# Side-chain replacements in a minibinder against a DUF2249 protein

The target was a DUF2249 domain-containing protein from Hydrogenophilus.

Target sequence: MSDPAVAHDKPWAEPPPGFTEVGCVTIDARTWLPPEPFNRTIETLETLHPDQWIRLLLYRHPLPLFDALDEWGWRYSCHDHGDGTVEIHIWKPLP

Starting binder sequence: MSIEEKIEELEEKLKEIQELQSILENMMDEEEEKYLKKKKSGKGKDDKKYEEKMDKLLEIWRKISRRYRKVKKELIKEKKKLKKQQ

The predicted pose of the binder on its target:
Amino acid sequence: MSDPAVAHDKPWAEPPPGFTEVGCVTIDARTWLPPEPFNRTIETLETLHPDQWIRLLLYRHPLPLFDALDEWGWRYSCHDHGDGTVEIHIWKPLP
Amino acid sequence: MSIEEKIEELEEKLKEIQELQSILENMMDEEEEKYLKKKKSGKGKDDKKYEEKMDKLLEIWRKISRRYRKVKKELIKEKKKLKKQQ
Repeated sequence: MSDPAVAHDKPWAEPPPGFTEVGCVTIDARTWLPPEPFNRTIETLETLHPDQWIRLLLYRHPLPLFDALDEWGWRYSCHDHGDGTVEIHIWKPLP
Repeated sequence: MSIEEKIEELEEKLKEIQELQSILENMMDEEEEKYLKKKKSGKGKDDKKYEEKMDKLLEIWRKISRRYRKVKKELIKEKKKLKKQQ
């Protein structure tokens, strides 16, 4: 894992509030076909530890996933990168 | 029906649901692409039409995705049963 303070040639966005890189579960789905990114993300969320969060990498803004996350009460944020990568953070609010 | 036969049935159901999910995601992607092209060219008159169409597709998506989760959970349960028998 690159140190964001030292290397800037692929700095991912800062972890969600209250989380760290130690708890990051990365799903790089940039070459996957529908519906694999959606289903894999949902499956990962069902077993996610409270200290963990997901960094999902895609080349699109996944409207169906956002809709599902809203319905199920998961928080998320989008971070667009210059190479076309859409970095999506998904987490449960801390109690 | 044996546990093995039930697992095969559930796996076939998941495959069918995944095919429907793929079709629906492609439909939503197509609608979004058409909308963004029109907006870029200054033809933004279709905002309401796009929103209504997308709301309809998302409603169907919610039903299909809930079905996926239900079947997936049942499959996991049946696989655990099989492990206990062995």

All structures and outcomes described here were computed predictions, not experimental measurements.

## The binder's two helices

The first design carried p.Glu52Arg, in the binder's second helix, where the glutamate had no lasting contact with the target. Where this replacement was made, predicted affinity was preserved. Arginine found no partner either, which probably explained why reversing the charge mattered so little. The starting binder remained the parent sequence, the best so far and the basis for the next design.

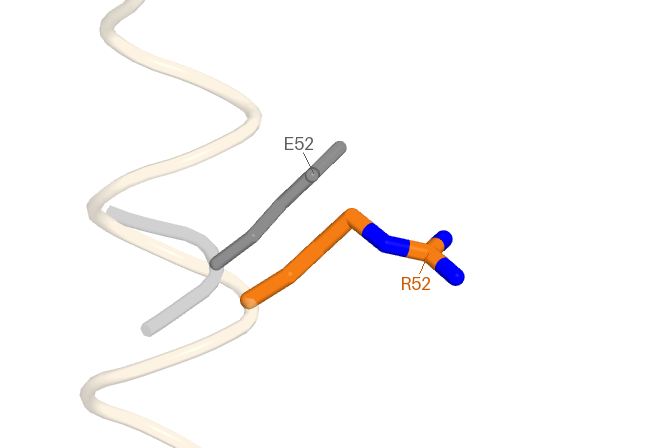
The p.Glu52Arg site, with the old side chain gray and the new one orange; target residues, blue in close-ups, are too distant to appear here. Dashes in these pictures mark polar contacts in a single prediction; the discussion ignores those that don't recur across predictions.

In the first helix, p.Gln21Glu replaced a glutamine that lay against target Pro35 and hydrogen-bonded to target Asn39. Carrying it, the binder was predicted to be far weaker than the parent sequence. No reliable pose emerged. Glutamate has nearly the shape of glutamine, so the likely trouble was the added charge or the loss of the amide's hydrogen-bond donor.

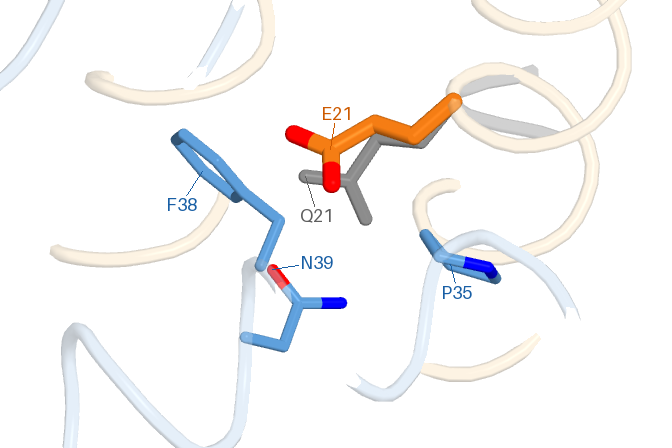
The p.Gln21Glu variant laid onto the parent's pose, with target Pro35, Phe38 and Asn39.

Further along that helix, p.Glu32Asp shortened an acidic side chain that had no consistent target partner. Under this replacement, the modelled affinity did not move appreciably. Aspartate was just as unengaged, so there was apparently little to gain or lose.

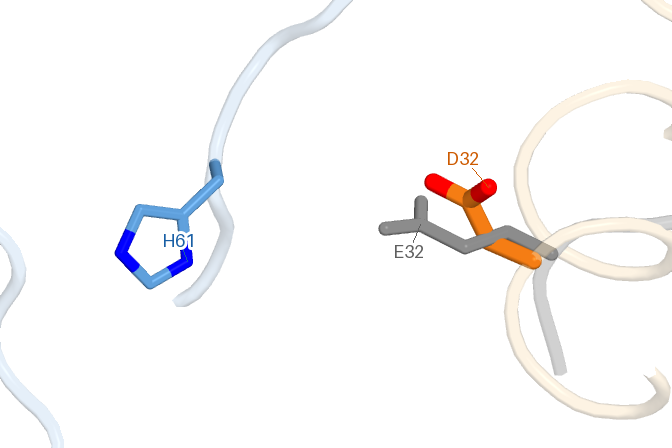
Binder p.Glu32Asp near target His61.

The replacement p.Ser65Thr added a methyl group to a second-helix serine that rested on target Phe38. The computed call was better, and this design became the parent sequence. Threonine kept the Phe38 contact and also reached target Trp72. A little more nonpolar bulk plausibly filled the space beside these aromatic rings without crowding them.

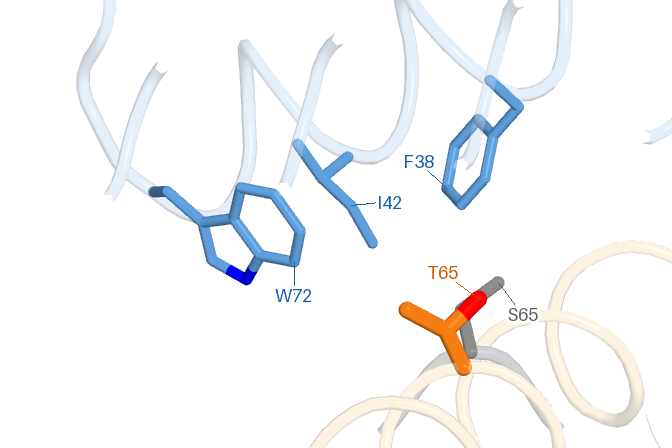
Binder p.Ser65Thr among target Phe38, Ile42 and Trp72.

## The target helix from Asn39 to Glu46

With binder Thr65 in place, p.Gln21Asn shortened the glutamine that met target Pro35 and Asn39. This variant lost a great deal of predicted affinity and could not be placed on the target with confidence. Since asparagine retains the neutral amide, the position seemed to need glutamine's reach as well as its chemistry.

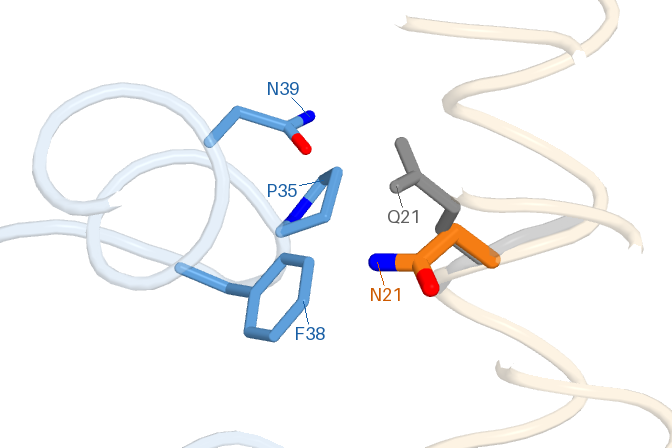
The p.Gln21Asn variant laid onto the parent's pose, beside target Pro35, Phe38 and Asn39.

In the second helix, p.Tyr68Asn removed a tyrosine that lay across target Asn39 and Glu43 and hydrogen-bonded to the latter. The replacement weakened predicted binding. Asparagine only grazed Asn39, probably being too short to cover the same surface. Elsewhere, binder Ser22 gained a hydrogen bond to the backbone of target Pro34, evidently without making up the loss.

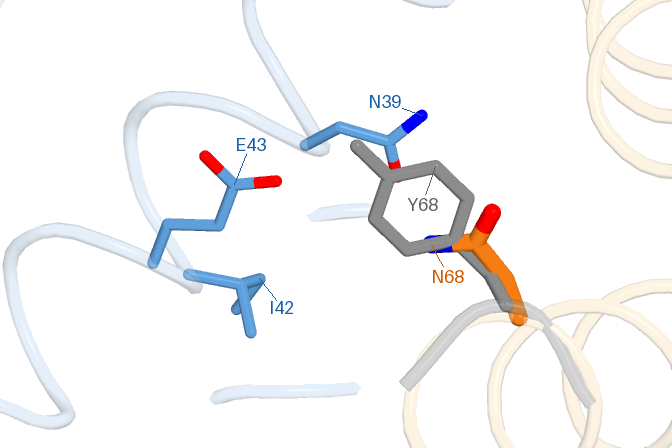
Binder p.Tyr68Asn opposite target Asn39, Ile42 and Glu43.

The next design combined p.Arg69Tyr and p.Lys73Glu in the same helix. Binder Arg69 had leaned on target Ile42 and Trp72 and formed a salt bridge with target Glu46, which binder Lys73 only brushed. Where both replacements were made, predicted affinity fell steeply.

The tyrosine kept Ile42 and hydrogen-bonded to target Asn39, but the Trp72 contact and the salt bridge were gone, and the new glutamate had no steady partner. Binder Thr65 also lost Trp72, and binder Tyr68 no longer lay against target Glu43, although the first helix gained polar contacts with target Pro34 and Arg60. Losing positive charge opposite an acidic surface was a plausible cause, though the two replacements could not be separated.

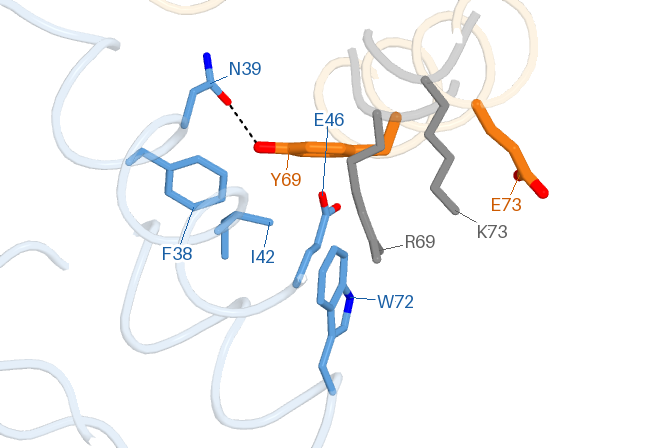
Binder p.Arg69Tyr and p.Lys73Glu with target Phe38, Asn39, Ile42, Glu46 and Trp72.

## The target's proline loop

In the first helix, p.Ser22Asp changed a serine that skimmed target Pro34 and Pro35. Carrying it, the binder was expected to bind about as well as the parent sequence. Aspartate touched the same prolines just as lightly, suggesting enough exposure to solvent to accommodate a charge.

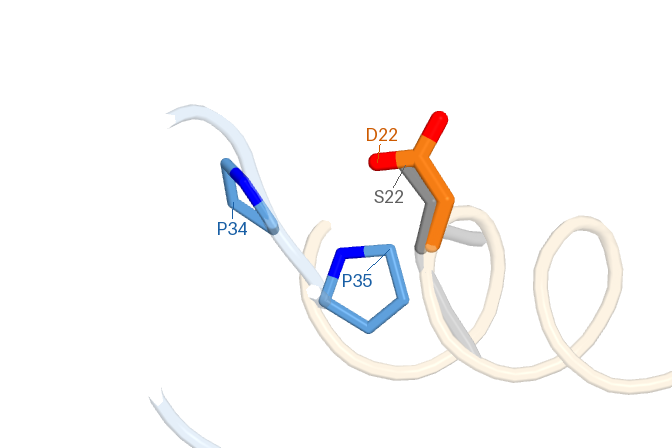
Binder p.Ser22Asp beside target Pro34 and Pro35.

One turn along, p.Glu25Val replaced a glutamate that sat against target Pro34. Under this replacement, computed affinity stayed about level. Valine made the same contact, so the proline ring probably needed only a surface to rest on, with the carboxylate adding little.

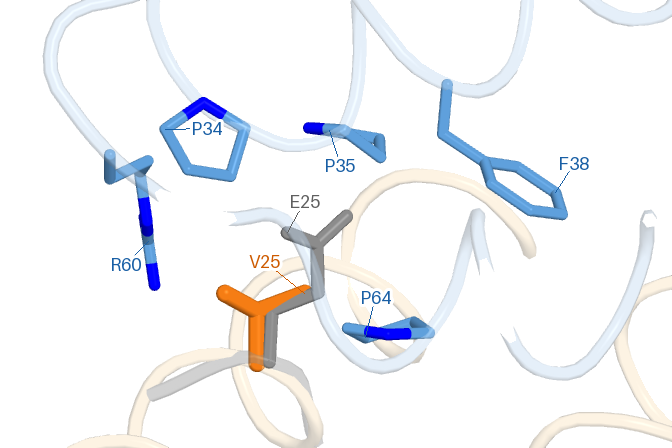
Binder p.Glu25Val with target Pro34, Pro35, Phe38, Arg60 and Pro64.

## The face of the binder's second helix

Another design paired p.Leu58Tyr with p.Arg69Leu. The leucine had rested against target Asp67, while the arginine had engaged target Ile42, Trp72 and Glu46. The predicted call was far worse. No dependable pose was found, leaving no new contacts to interpret. Leucine at binder position 69 could not form a salt bridge, and tyrosine might have crowded position 58; either or both could have been responsible.

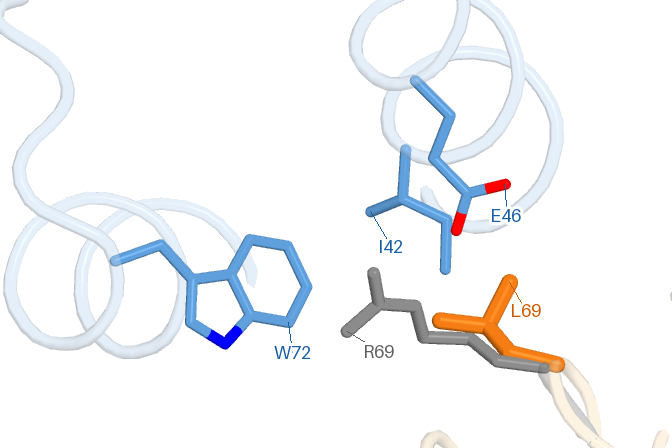
The p.Arg69Leu replacement laid onto the parent's pose, with target Ile42, Glu46 and Trp72.

Next, p.Ser22Gln came with p.Tyr68Ile, changing the serine at the edge of target Pro34 and Pro35 and the tyrosine over target Asn39 and Glu43. This variant lost much of its predicted affinity. The binder adopted a different pose, in which neither new side chain held a contact. Removal of the tyrosine was the likelier cause, given the earlier asparagine result there, but the glutamine could also have contributed.

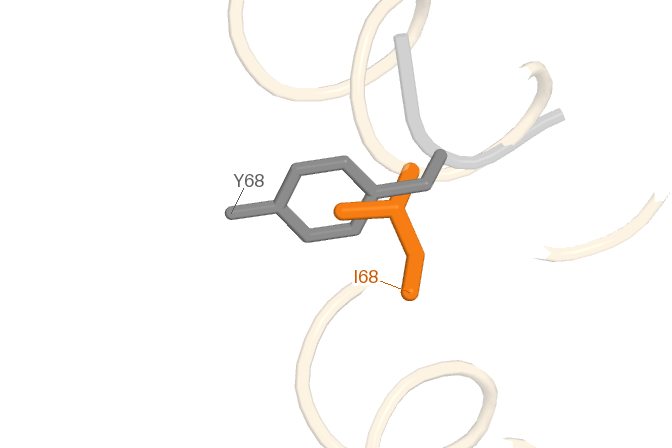
Binder p.Tyr68Ile, with the parent laid onto the new pose and no target residue near enough to draw.

## Around target Arg60 and Pro64

The replacements p.Glu33Asp and p.Trp61Phe were made together. The first-helix glutamate had no stable partner, and the second-helix tryptophan lay against target Phe38 and Pro64. The pair improved predicted binding, and both joined Thr65 in the parent sequence.

Phenylalanine kept the tryptophan's contacts, while binder Asp33 formed a salt bridge with target Arg60. Binder Glu32 now paired with that arginine too, and binder Asp29 settled against it. Binder Ser22 hydrogen-bonded to the backbone of target Pro34, although binder Thr65 lost target Trp72. The smaller ring may have let the first helix sit closer, or the aspartate may have drawn it toward Arg60; neither replacement was tested alone.

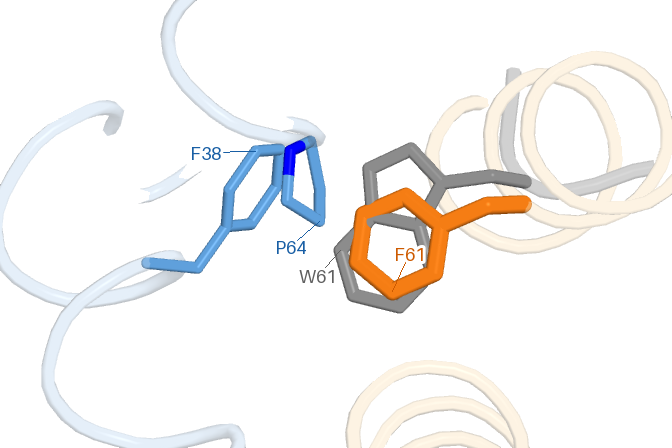
Binder p.Trp61Phe against target Phe38 and Pro64.

On this new parent, p.Ser22Gly was combined with p.Asp29Asn. The serine had bonded to the backbone of target Pro34, and the aspartate had held target Arg60 through packing, a backbone hydrogen bond and a salt bridge. Where these replacements were made, modelled affinity was essentially preserved. Glycine only brushed the target prolines, while asparagine traded the salt bridge for a hydrogen bond and kept the rest. The serine's bond seemed dispensable, and neighbouring binder acids may have sufficed to balance Arg60.

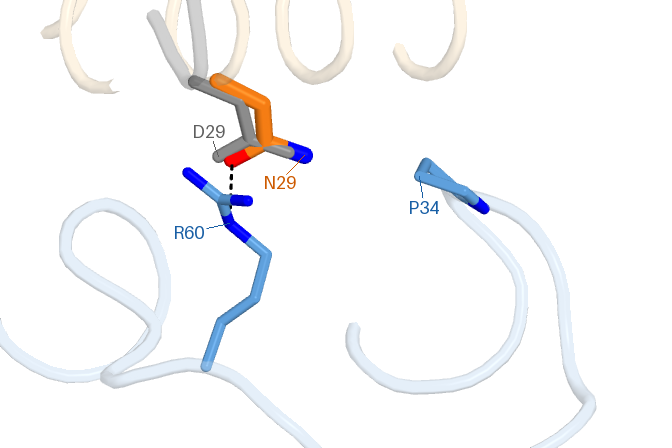
Binder p.Asp29Asn with target Pro34 and Arg60.

## Around target Pro35 and Phe38

The replacement p.Gln21Asp put a short acid in place of the glutamine that spanned target Pro35 and Asn39. Carrying it, the binder was predicted to be much weaker than the parent sequence. The pose shifted, leaving aspartate against target Pro34 and Pro35 with no bond to Asn39. Binder Glu25 and Asn26 picked up target Arg60, but binder Gln18 and Ser22 lost their hold on the proline loop. The glutamine's hydrogen bond had probably helped set the register of the helix.

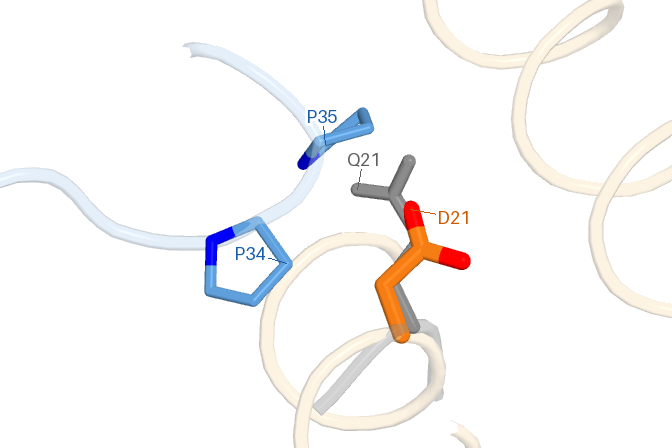
Binder p.Gln21Asp by target Pro34 and Pro35, with the parent laid onto the new pose.

With p.Gln21Lys, the same partner of target Pro35 and Asn39 became long and positively charged. Under this replacement, computed affinity moved sharply downward. Lysine made no lasting contact in the shifted pose, and binder Gln18, Leu58 and Tyr68 came away from target Pro35, Asp67 and Asn39, respectively. Length without the neutral amide was apparently not enough.

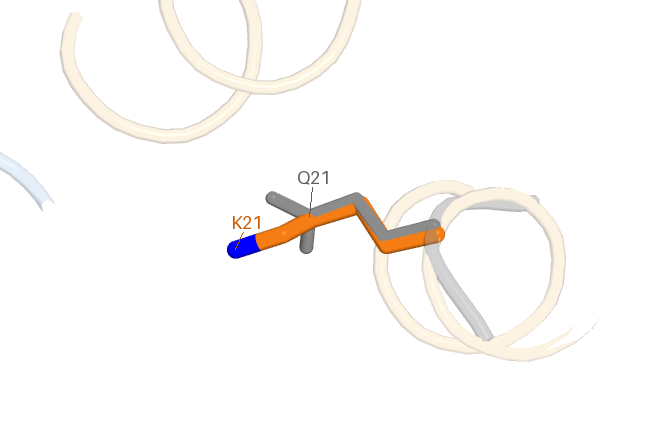
Binder p.Gln21Lys, with the parent laid onto the new pose and no target residue within drawing distance.

The following design joined p.Glu32Lys to p.Thr65Arg. The glutamate had formed a salt bridge with target Arg60 and touched target Leu63, while the threonine had rested on target Phe38. The computed call was far worse. Lysine merely grazed target His61; the new arginine kept Phe38, but binder Tyr68 lost its contacts with target Asn39 and Glu43. A bulky residue at position 65 may have displaced that tyrosine, and lysine may have been repelled by Arg60, in unknown proportions.

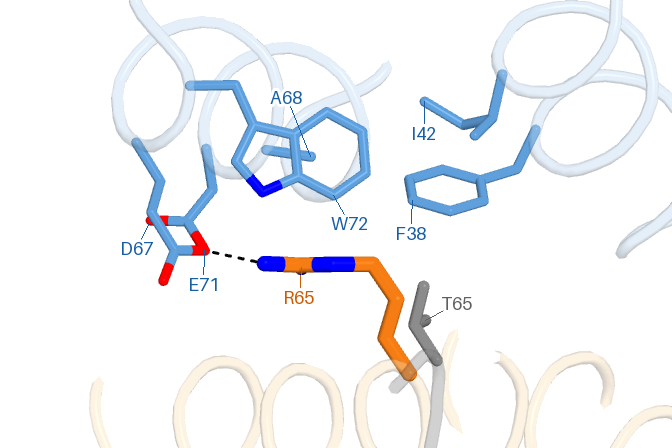
Binder p.Thr65Arg amid target Phe38, Ile42, Asp67, Ala68, Glu71 and Trp72.

## The proline loop and the target helix from Leu63 to Glu71

Then p.Glu25Asn was paired with p.Met54Glu. The glutamate had lain on target Pro34, and the second-helix methionine had only glancing contact with target Leu63. This variant lost predicted affinity. Both new residues touched what their predecessors had, so the contacts did not explain the result. A charge near a leucine, or asparagine's modest helix propensity, might have carried a cost.

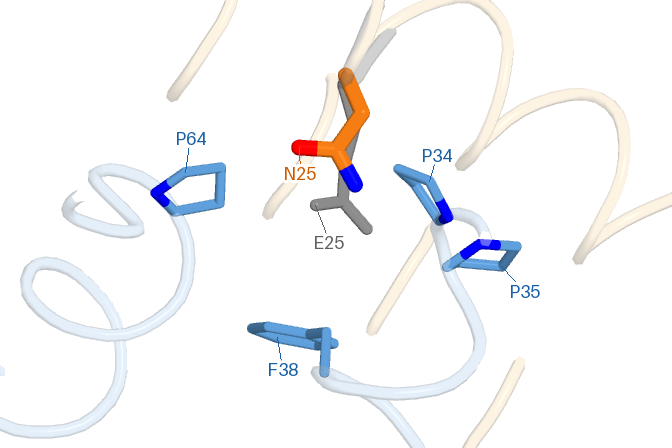
Binder p.Glu25Asn with target Pro34, Pro35, Phe38 and Pro64.

In another pairing, p.Gln21Glu altered the partner of target Pro35 and Asn39, while p.Arg66Leu replaced a second-helix arginine salt-bridged to target Glu71. Together they greatly weakened predicted binding, and the binder's placement was uncertain. Glutamate at position 21 had done this alone in the starting binder, so the value of the arginine's salt bridge remained unknown.

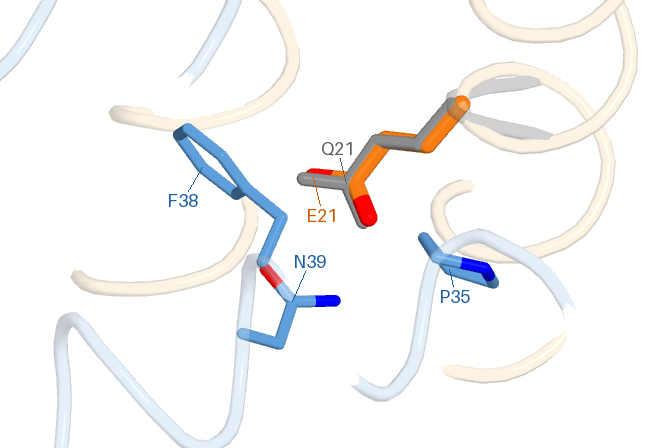
The p.Gln21Glu replacement overlaid on the parent's pose, near target Pro35, Phe38 and Asn39.

The replacement p.Glu25Asn was also combined with p.Glu32His. The first glutamate had contacted target Pro34, and the second target Arg60 and Leu63. Where both were replaced, predicted affinity held about steady. Asparagine stayed on Pro34, and histidine kept Leu63 without the salt bridge, while binder Leu58 lost target Pro64. That bridge thus appeared expendable. The tolerance of asparagine here also pointed, without proof, to p.Met54Glu as the cause of the earlier loss.

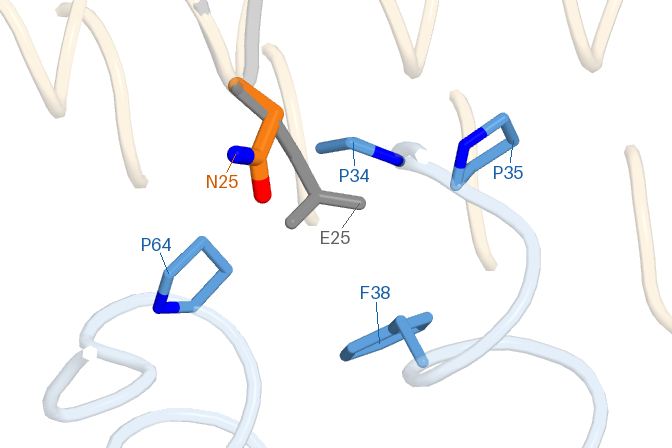
Binder p.Glu25Asn facing target Pro34, Pro35, Phe38 and Pro64.

## The whole interface

The best design carried p.Glu33Asp, p.Trp61Phe and p.Ser65Thr. It was predicted to bind far better than the starting binder, with a confidently modelled interface.

Final binder sequence: MSIEEKIEELEEKLKEIQELQSILENMMDEEEDKYLKKKKSGKGKDDKKYEEKMDKLLEIFRKITRRYRKVKKELIKEKKKLKKQQ

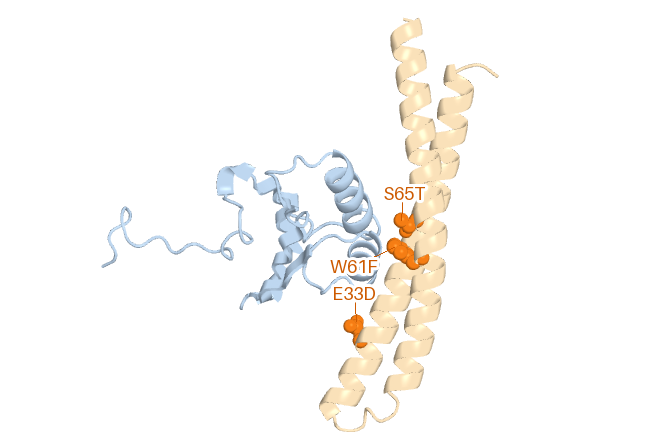
The final complex, with the target pale blue, the binder pale orange and the side chains that differ from the start as orange spheres.

The predictions most clearly favored glutamine at binder position 21, reaching over target Pro35 to Asn39; every shorter or charged substitute tried fared far worse. Against target Phe38, they favored the compact Thr65 over serine, alongside an aromatic residue at 61, where phenylalanine succeeded in company with Asp33. They also favored binder Tyr68 across target Asn39 and Glu43. Binder Arg69, combining nonpolar packing with a charge for target Glu46, appeared important, though it was only changed in paired designs.

The preferred design matched the target's charges, with binder Arg62, Arg66 and Lys72 facing target Asp67, Glu71 and Glu43, and binder acids at 29, 32 and 33 gathered around target Arg60. The acid at either 29 or 32 could be given up, and binder positions 22, 25 and 52 tolerated change. On these predictions, the things to avoid were replacing binder Gln21 or Tyr68 and, less certainly, removing Arg69 or introducing a long side chain at 65, a lysine at 32 or an acid at 54.